Side-chain substitutions in a minibinder against a polyketide cyclase

The target is a polyketide cyclase, or possibly one domain of it. Its binding site consists mainly of loops and neighboring helices, with a mixture of polar, charged and nonpolar side chains.

Target sequence: MDTSRSESLVEDFLQSEPKYKRKVYEFSGTFGTTPEKIFPLLCPAREADWIPGWDAELIYTNSGYAEDKCVFRTNKSNSAGEGLWTFTGFKPNEYVEFVRFQQDLLLHCKISLTQNKDGTTTTTWKTISTALTEKGNKKIERMADEKKHNPVINLMDYYLKNGKMISKSSLIKNRIHGQH

Starting minibinder, 74 residues: MTSEEREALYEEGRRRLRRMSRRGLKRAFQRWAENDDDEDIPLSIVFRVFIERYMMGDPPDDDLDEELVDILNE

The two are predicted to dock like this:
């Protein structure tokens, strides 16, 4: 029995200390509406309606909206950070998956929707950030060890209830006087 | 304002803030947070982007962002 090249590469990698770090978060939010009302908001074009500072450059989408393998870009001044994004999973009213490529970090995200018996909908967000560089390692080290809530839930809830984006003044005042 | 103009103002704002002392940076941030208008547009863009990204859970990009996080959490 001999060891194939792939087996040797895998063994060598697994025997070394991990060079690049990873951080995983999972958080959820429950909304007083249906998946059909929430799912369209999970879209690079629609997020301009409810995420302050969101401005995505659409690179490729047949529909102009979110779809499987759509591609878009964000710049340095975008609230979601600079990056090249693509959807890697898309099932209407059930989930989206996407990645954001940056120089120092790779982000994977899955957002799943589950309609509850009482007619509300729970969204579950799983994010995986992987460092690509030593600078990325330092960014990962600065991330909290766990996160049970993300302000994005509050932004979406506000839009679903009010039909408009939370005001910039409210956003800034809420952050300065307390954390969400 | 075009996206290109906004990016240029953002970079100008970051360059100016990087040259400030910690005390100067803190004062500029507090003044921006306590006022309703954008008296200094490049700085205002940087502070807004910082708050928006911090709320989204993005880690600091560089020393300026790290210093702003420290100021915010004082």
């Amino acid at each position: 029995m001999d060891t194939s090249r792939s087996e040797s590469l895998v063994e060598d990698f697994l025997q070394s200390e991990p060079k690049y770090k990873r951080k995983v978060y999972e958080f959820s939010g429950t909304f007083g509406t249906t998946p059909e009302k929430i799912f369209p908001l999970l879209c690079p074009a629609r997020e301009a309606d409810w995420i302050p500072g969101w401005d995505a450059e659409l690179i490729y989408t047949n529909s102009g909206y979110a779809e499987d393998k759509c591609v878009f870009r964000t710049n340095k001044s975008n609230s979601a950070g600079e990056g090249l994004w693509t959807f890697t999973g898309f099932k209407p009213n059930e989930y989206v998956e996407f990645v954001r490529f940056q120089q120092d970090l790779l982000l994977h995200c899955k957002i799943s929707l589950t309609q509850n018996k009482d007619g509300t909908t729970t969204t579950t967000w799983k994010t995986i950030s992987t460092a690509l560089t030593e600078k990325g390692n330092k960014k990962i080290e600065r991330m909290a060890d766990e996160k049970k809530h993300n302000p994005v839930i509050n932004l979406m809830d506000y839009y679903l209830k009010n039909g408009k984006m939370i005001s910039k003044s409210s956003l800034i005042k809420n952050r300065i006087h307390g954390q969400h | 304002m075009t996206s290109e103009e906004r990016e240029a103002l953002y970079e100008e704002g970051r360059r100016r803030l990087r040259r400030m002392s910690r005390r100067g940076l803190k004062r500029a941030f507090q003044r921006w947070a306590e006022n309703d208008d954008d008296e200094d547009i490049p700085l205002s863009i940087v502070f807004r982007v910082f708050i928006e990204r911090y709320m989204m859970g993005d880690p600091p990009d560089d020393d300026l962002d790290e210093e702003l996080v420290d100021i915010l959490n004082e």

All structures and binding effects described here are inferred by computation, not observed in experiments.

At the start, the binder's first helix lies against the target loop from Asn75 to Ser77. Its third helix runs past target Pro52, Ser79, Pro151 and Leu171, and the following loop reaches target Lys139 and Arg142. Each mutant is made from, and compared with, the best design so far, called the parent sequence.

The D58Y mutant's predicted affinity is about the same as that of the parent sequence. Binder Asp58, in the loop after the third helix, forms a salt bridge with target Arg100, whereas tyrosine rests against target Ala80. The exchange appears roughly even, and Asp58 stays.

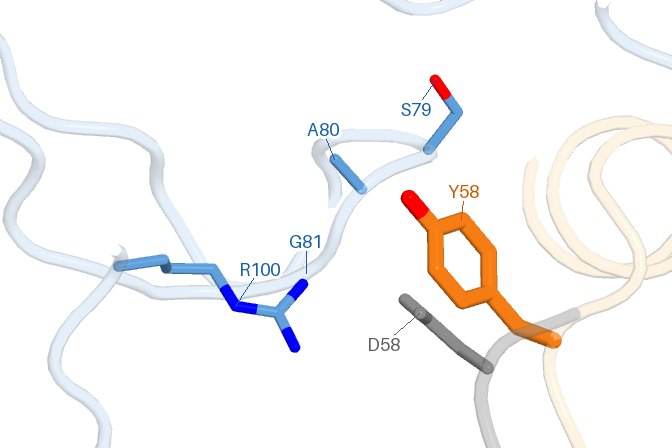
D58Y near target Ser79, Ala80, Gly81 and Arg100, with the old side chain gray, the new one orange and target residues blue. Here and below, any dashes link polar atoms that lie close in one sampled model; the text counts only contacts that most of the models share.

Modeling suggests that with L72P the binder loses affinity. Binder Leu72, in the fourth helix, leans on target Arg175, but the mutant cannot be placed reliably on the target. Proline lacks the backbone NH that a helix uses for hydrogen bonding, so local distortion is a plausible cause. Leu72 is kept.

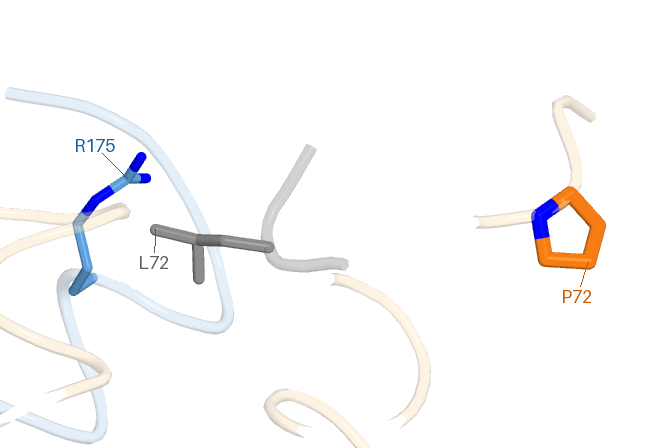
L72P beside target Arg175, with the mutant overlaid on the parent's pose.

After R48V, predicted affinity is much higher. Binder Arg48, in the third helix, lies against target Lys168, bringing positive charges together. Valine instead meets the nonpolar ring of target Pro52, and binder Arg6 gains a hydrogen bond to the backbone of target Gly53. Relief of repulsion and a better hydrophobic fit probably both contribute. R48V enters the parent sequence.

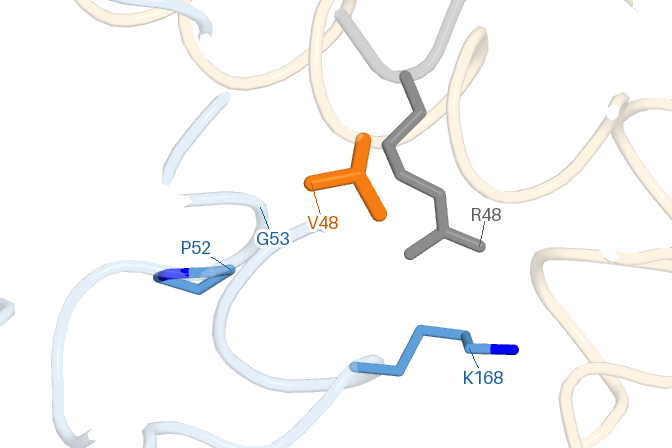
R48V with target Pro52, Gly53 and Lys168.

The mutant carrying R6Q and V49A is predicted to be a far weaker binder than the parent sequence. In the first helix, binder Arg6 hydrogen-bonds to target Gly53 and Ser77, and binder Val49 touches the same serine from the third helix. The mutant has no dependable bound arrangement. Weakening both supports for this loop may be responsible, though their effects cannot be separated. Neither substitution is kept.

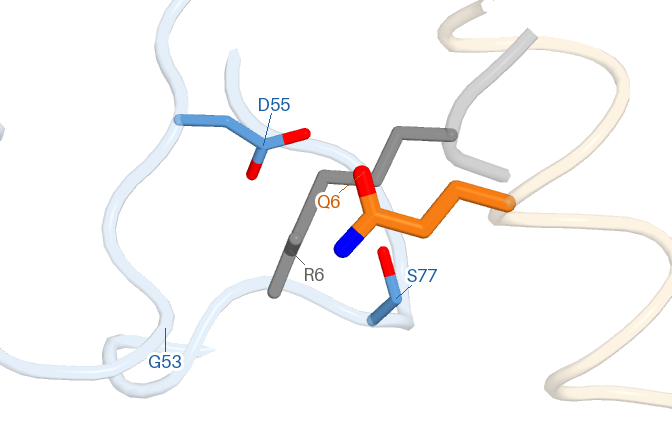
R6Q with target Gly53, Asp55 and Ser77.

With D37E and I45F together, computed affinity is lower than the parent's. Binder loop residue 37 only grazes target Lys168, whether aspartate or glutamate. In the third helix, binder Ile45 brushes target Ser77, while phenylalanine finds no lasting partner. These marginal contacts do not readily explain the loss, and the pair is dropped.

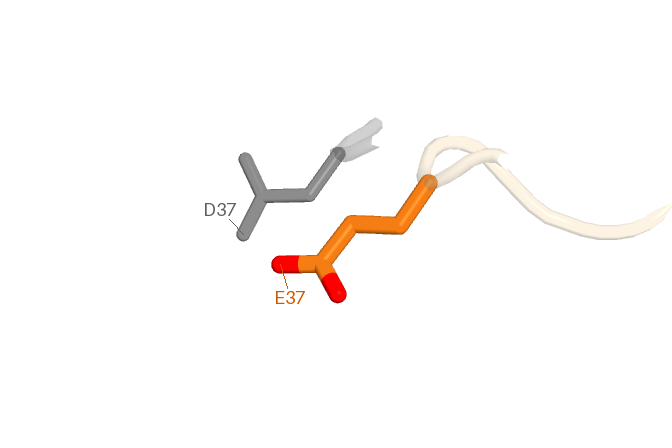
D37E, with no target residue near enough to be drawn.

Modeling indicates that E4D with R6Q costs the binder affinity. Position 4, in the binder's first helix, has no stable target contact in either form. Binder Gln6 preserves arginine's hydrogen bonds but no longer nestles against target Gly53. It also removes a positive charge beside target Asp55, which may matter. The parent sequence stands.

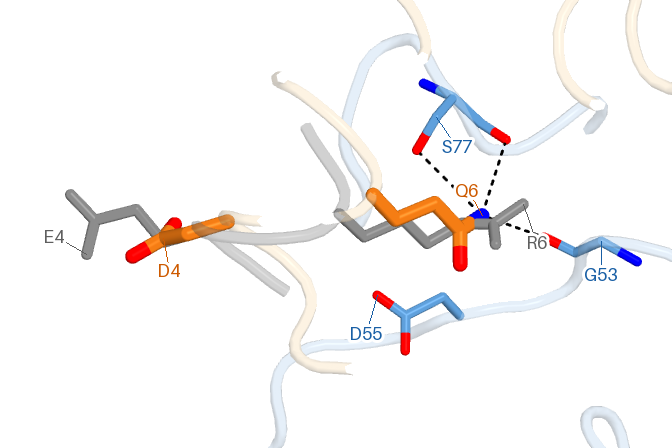
R6Q and E4D with target Gly53, Asp55 and Ser77.

After N35Q and M55L, expected affinity is lower. Binder loop residue 35 bonds to target Lys168 through its backbone, and that bond survives. At binder position 55, in the third helix, leucine retains methionine's contacts with target Pro151 and Arg175 but loses Leu171. The salt bridge from binder Glu11 to target Lys76 also disappears. Either substitution could be responsible, and both are discarded.

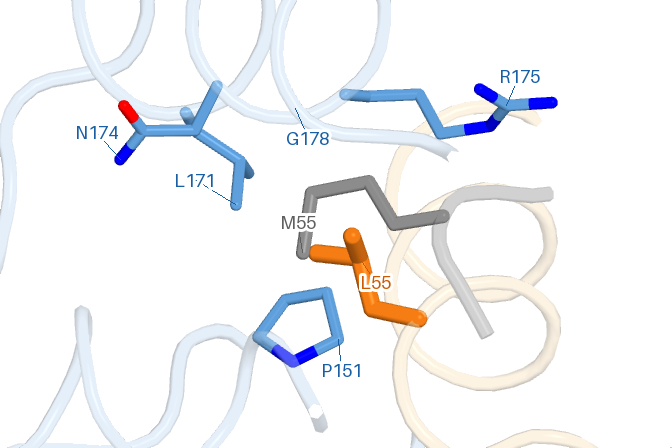
M55L among target Pro151, Leu171, Asn174 and Arg175.

The L72Y mutant is modeled as a weaker binder than the parent sequence. Tyrosine keeps leucine's contact with target Arg175 and adds hydrogen bonding to it. Elsewhere, however, binder Arg6, Glu11 and Glu52 lose polar links to target Gly53, Lys76 and Ser79, respectively. The local gain seems to be outweighed across the interface, so binder Leu72 remains.

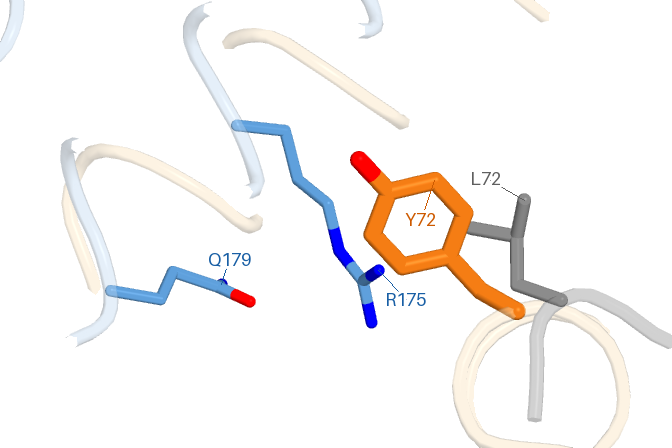
L72Y with target Arg175 and Gln179.

For the mutant combining D36E and M55H, predicted affinity is higher than the parent's. Binder loop residue Asp36 hardly reaches target Lys168, while the longer glutamate lies against it and hydrogen-bonds to its backbone. Binder His55 keeps methionine's contacts with target Pro151 and Arg175, adds Asn174, and hydrogen-bonds to the backbone of target Leu171. Extra reach and a ring that can both pack and bond are each plausible benefits, but neither is tested alone. Both substitutions are carried forward.

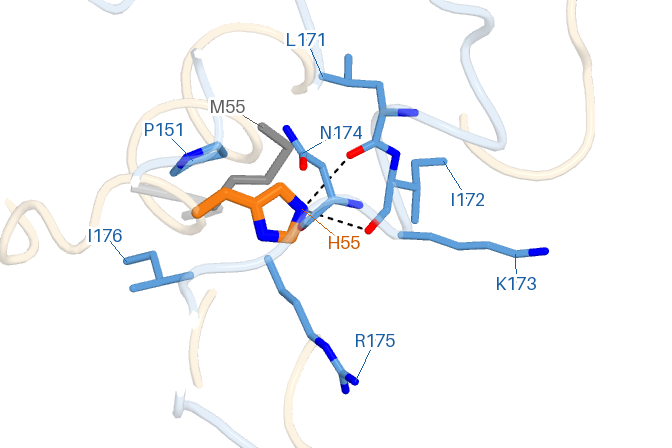
M55H with target Pro151 and the stretch from Leu171 to Ile176.

Modeling suggests that with Y10E and E52Y the binder loses a great deal of affinity. Binder Tyr10, in the first helix, covers target Lys76 and Ser77, whereas glutamate touches only the serine. At binder position 52, in the third helix, tyrosine reaches target Ile51 and Leu155 but gives up Pro52, Leu171 and a hydrogen bond to Ser79. Losing one ring or accommodating the other could explain the result. Neither is adopted.

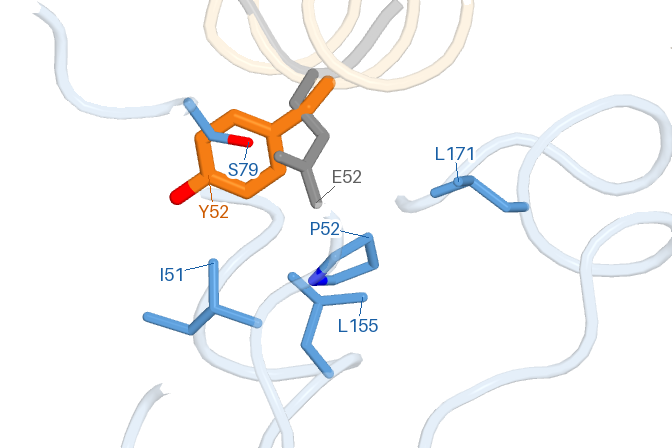
E52Y among target Ile51, Pro52, Ser79, Leu155 and Leu171.

After E52M, computed affinity is higher. Binder Glu52 hydrogen-bonds to target Ser79 but holds its charge beside nonpolar Pro52 and Leu171. Methionine gives up that bond, stays against target Pro52 and Ser79, and trades Leu171 for Leu155. A flexible hydrophobic chain probably suits this patch better than a carboxylate, which is costly to remove from water. E52M joins the parent sequence.

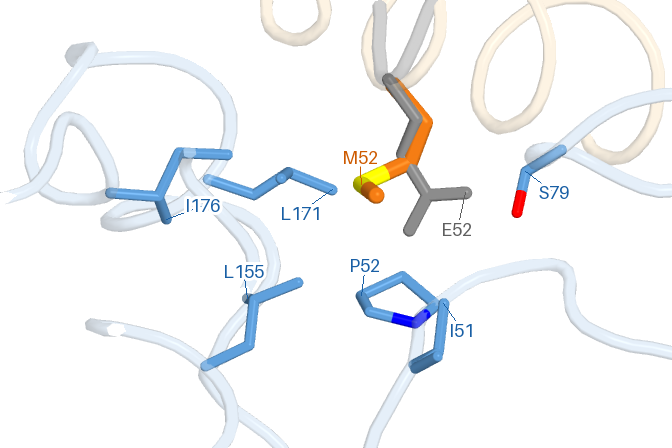
E52M among target Ile51, Pro52, Ser79, Leu155, Leu171 and Ile176.

The mutant with R6Q alone is predicted to bind more weakly than the parent sequence. Glutamine still touches target Asp55 and bonds to the backbone of target Ser77, but loses arginine's hydrogen bonds to that serine's side chain and to the target Gly53 backbone. This isolates a contribution from binder Arg6, likely owed to its length, charge and hydrogen-bond donors. Arginine stays.

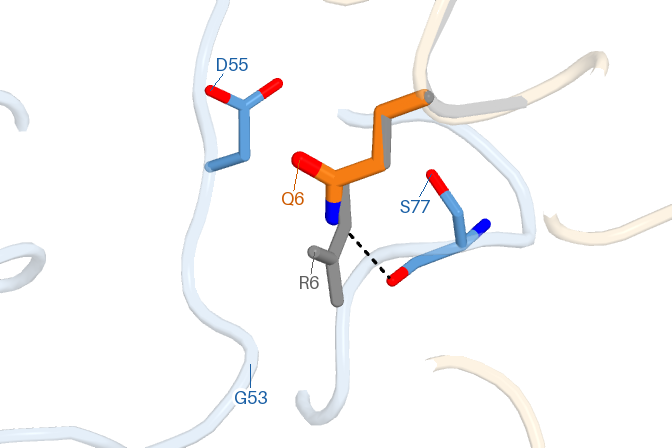
R6Q beside target Gly53, Asp55 and Ser77.

The M52V mutant's modeled affinity falls below the parent's. Valine still meets target Pro52 and Ser79, but contacts Leu171 in place of Leu155. Hydrophobic character alone is apparently insufficient, and methionine's reach seems to count as well. Binder Met52 is retained.

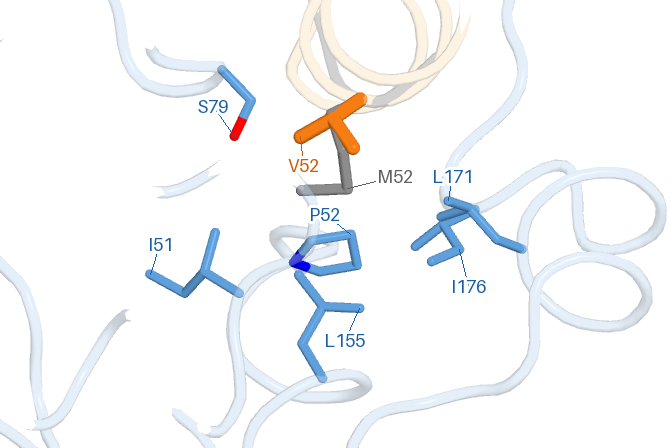
M52V among target Ile51, Pro52, Ser79, Leu155, Leu171 and Ile176.

With E7V and E11K, both in the first helix, modeling points to a loss of affinity. Binder Val7 rests on target Asn75 as glutamate did, while binder Lys11 loses glutamate's faint contact with target Lys76. Hydrogen bonds from binder Arg6 to target Gly53 and the Ser77 side chain also go. Replacing acidic residues near a target lysine may unsettle this helix's placement. The pair is set aside.

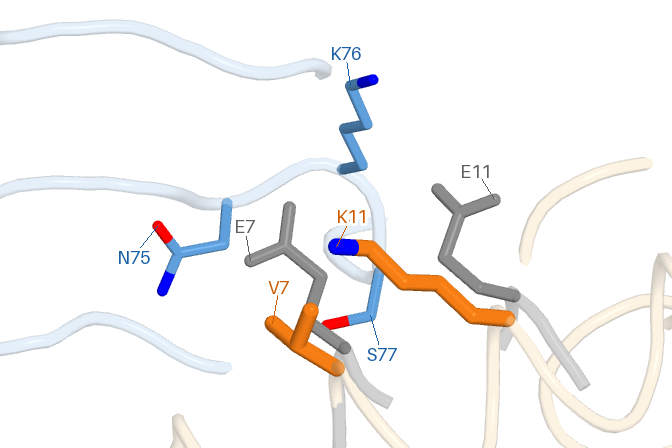
E7V and E11K with target Asn75, Lys76 and Ser77.

After Y10W and V48S, predicted affinity is far lower. Binder Trp10 covers target Lys76 and Ser77 as tyrosine does. Small, polar Ser48 on the binder, however, loses valine's hold on target Pro52 and Gly53 and finds no steady replacement. That makes V48S the likelier cause, although a penalty from the larger ring cannot be excluded. The parent sequence is unchanged.

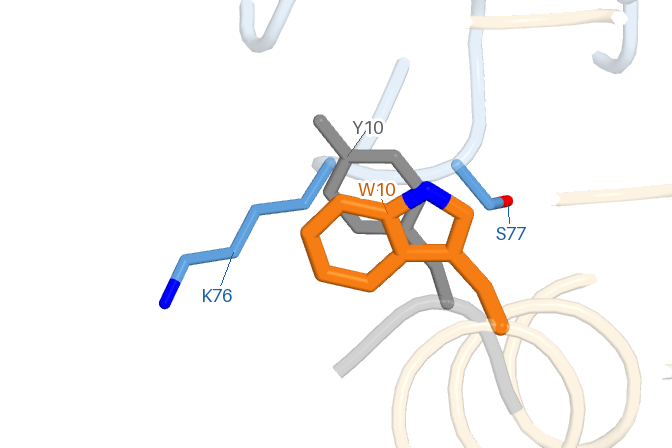
Y10W with target Lys76 and Ser77.

The mutant with Y10T and E11T is expected to be a much weaker binder than the parent sequence. Binder Thr10 reaches target Ser77 but not Lys76, and binder Thr11 loses glutamate's glancing contact with that lysine. Binder Arg6 and Glu36 also shed hydrogen bonds. As with the mutant containing Y10E, the result suggests a role for an aromatic ring over this loop, though neither tests it alone. Both substitutions are rejected.

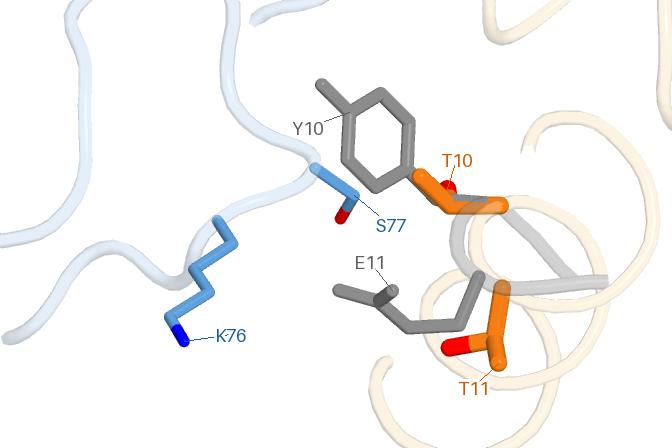
Y10T and E11T with target Lys76 and Ser77.

With H55L and M56S, computed affinity is about level with the parent's. Binder His55 hydrogen-bonds to target Leu171, Asn174 and His177, whereas leucine simply fits against target Pro151, Leu171 and Arg175. Next along the helix, binder Ser56 keeps methionine's contact with target Pro151 but loses a backbone hydrogen bond to target Lys147. Histidine's bonds thus appear replaceable in this pairing, perhaps offset by new bonds from binder Glu7 to the backbone of target Lys76 and Ser77. The parent sequence is retained.

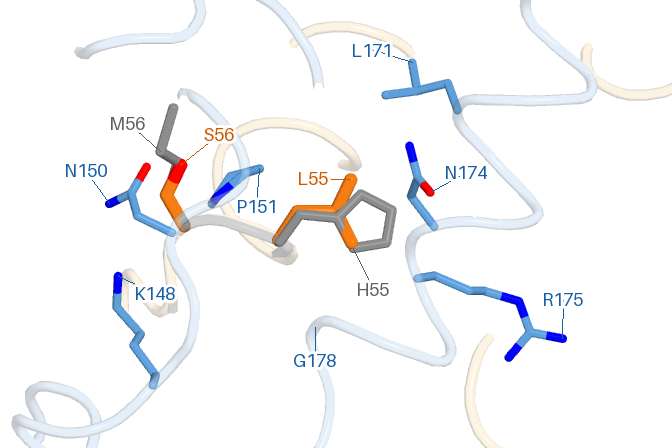
H55L and M56S near target Lys148, Asn150, Pro151, Leu171, Asn174 and Arg175.

Modeling suggests that upon V48M the binder loses affinity. Methionine keeps valine's contact with target Pro52 but exchanges Gly53 for Leu171. Meanwhile, binder Met52 parts from target Leu155, and binder Arg6 loses its bond to target Gly53. The longer chain may crowd the site, and binder Val48 is kept.

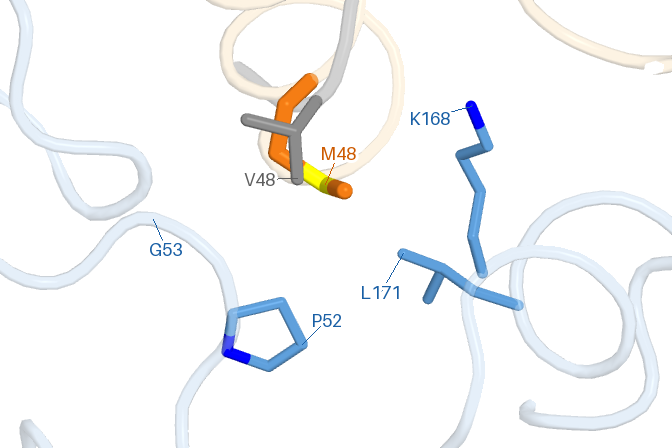
V48M with target Pro52, Gly53, Lys168 and Leu171.

The best design overall carries D36E, R48V, E52M and M55H. It is predicted to bind far more strongly than the starting minibinder, and its interface is modeled with confidence.

Final sequence: MTSEEREALYEEGRRRLRRMSRRGLKRAFQRWAENEDDEDIPLSIVFVVFIMRYHMGDPPDDDLDEELVDILNE

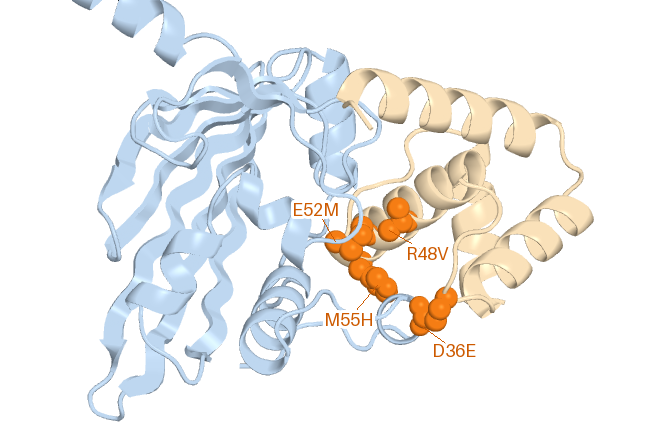
The final complex, with the target pale blue, the binder pale orange and the side chains changed by D36E, R48V, E52M and M55H as orange spheres.

The predictions favor an interface carried mainly by the binder's first and third helices. Binder position 48 does best with compact, nonpolar valine against target Pro52 and Gly53, and binder position 52 with long, flexible methionine reaching target Leu155. Binder position 6 favors arginine, bonding to target Gly53 and Ser77. Single substitutions support each of these preferences.

Paired substitutions give more tentative support to an aromatic residue at binder position 10, over target Lys76 and Ser77. They also favor binder Glu36, beside target Lys168, together with binder His55, between target Pro151 and Asn174, although binder Leu55 paired with Ser56 does about as well.

The predictions argue against a positive or long side chain at binder position 48, an acidic or short one at 52, glutamine at 6, and proline or tyrosine at 72. On this target, an added hydrogen bond is worth pursuing only if the rest of the modeled interface holds together.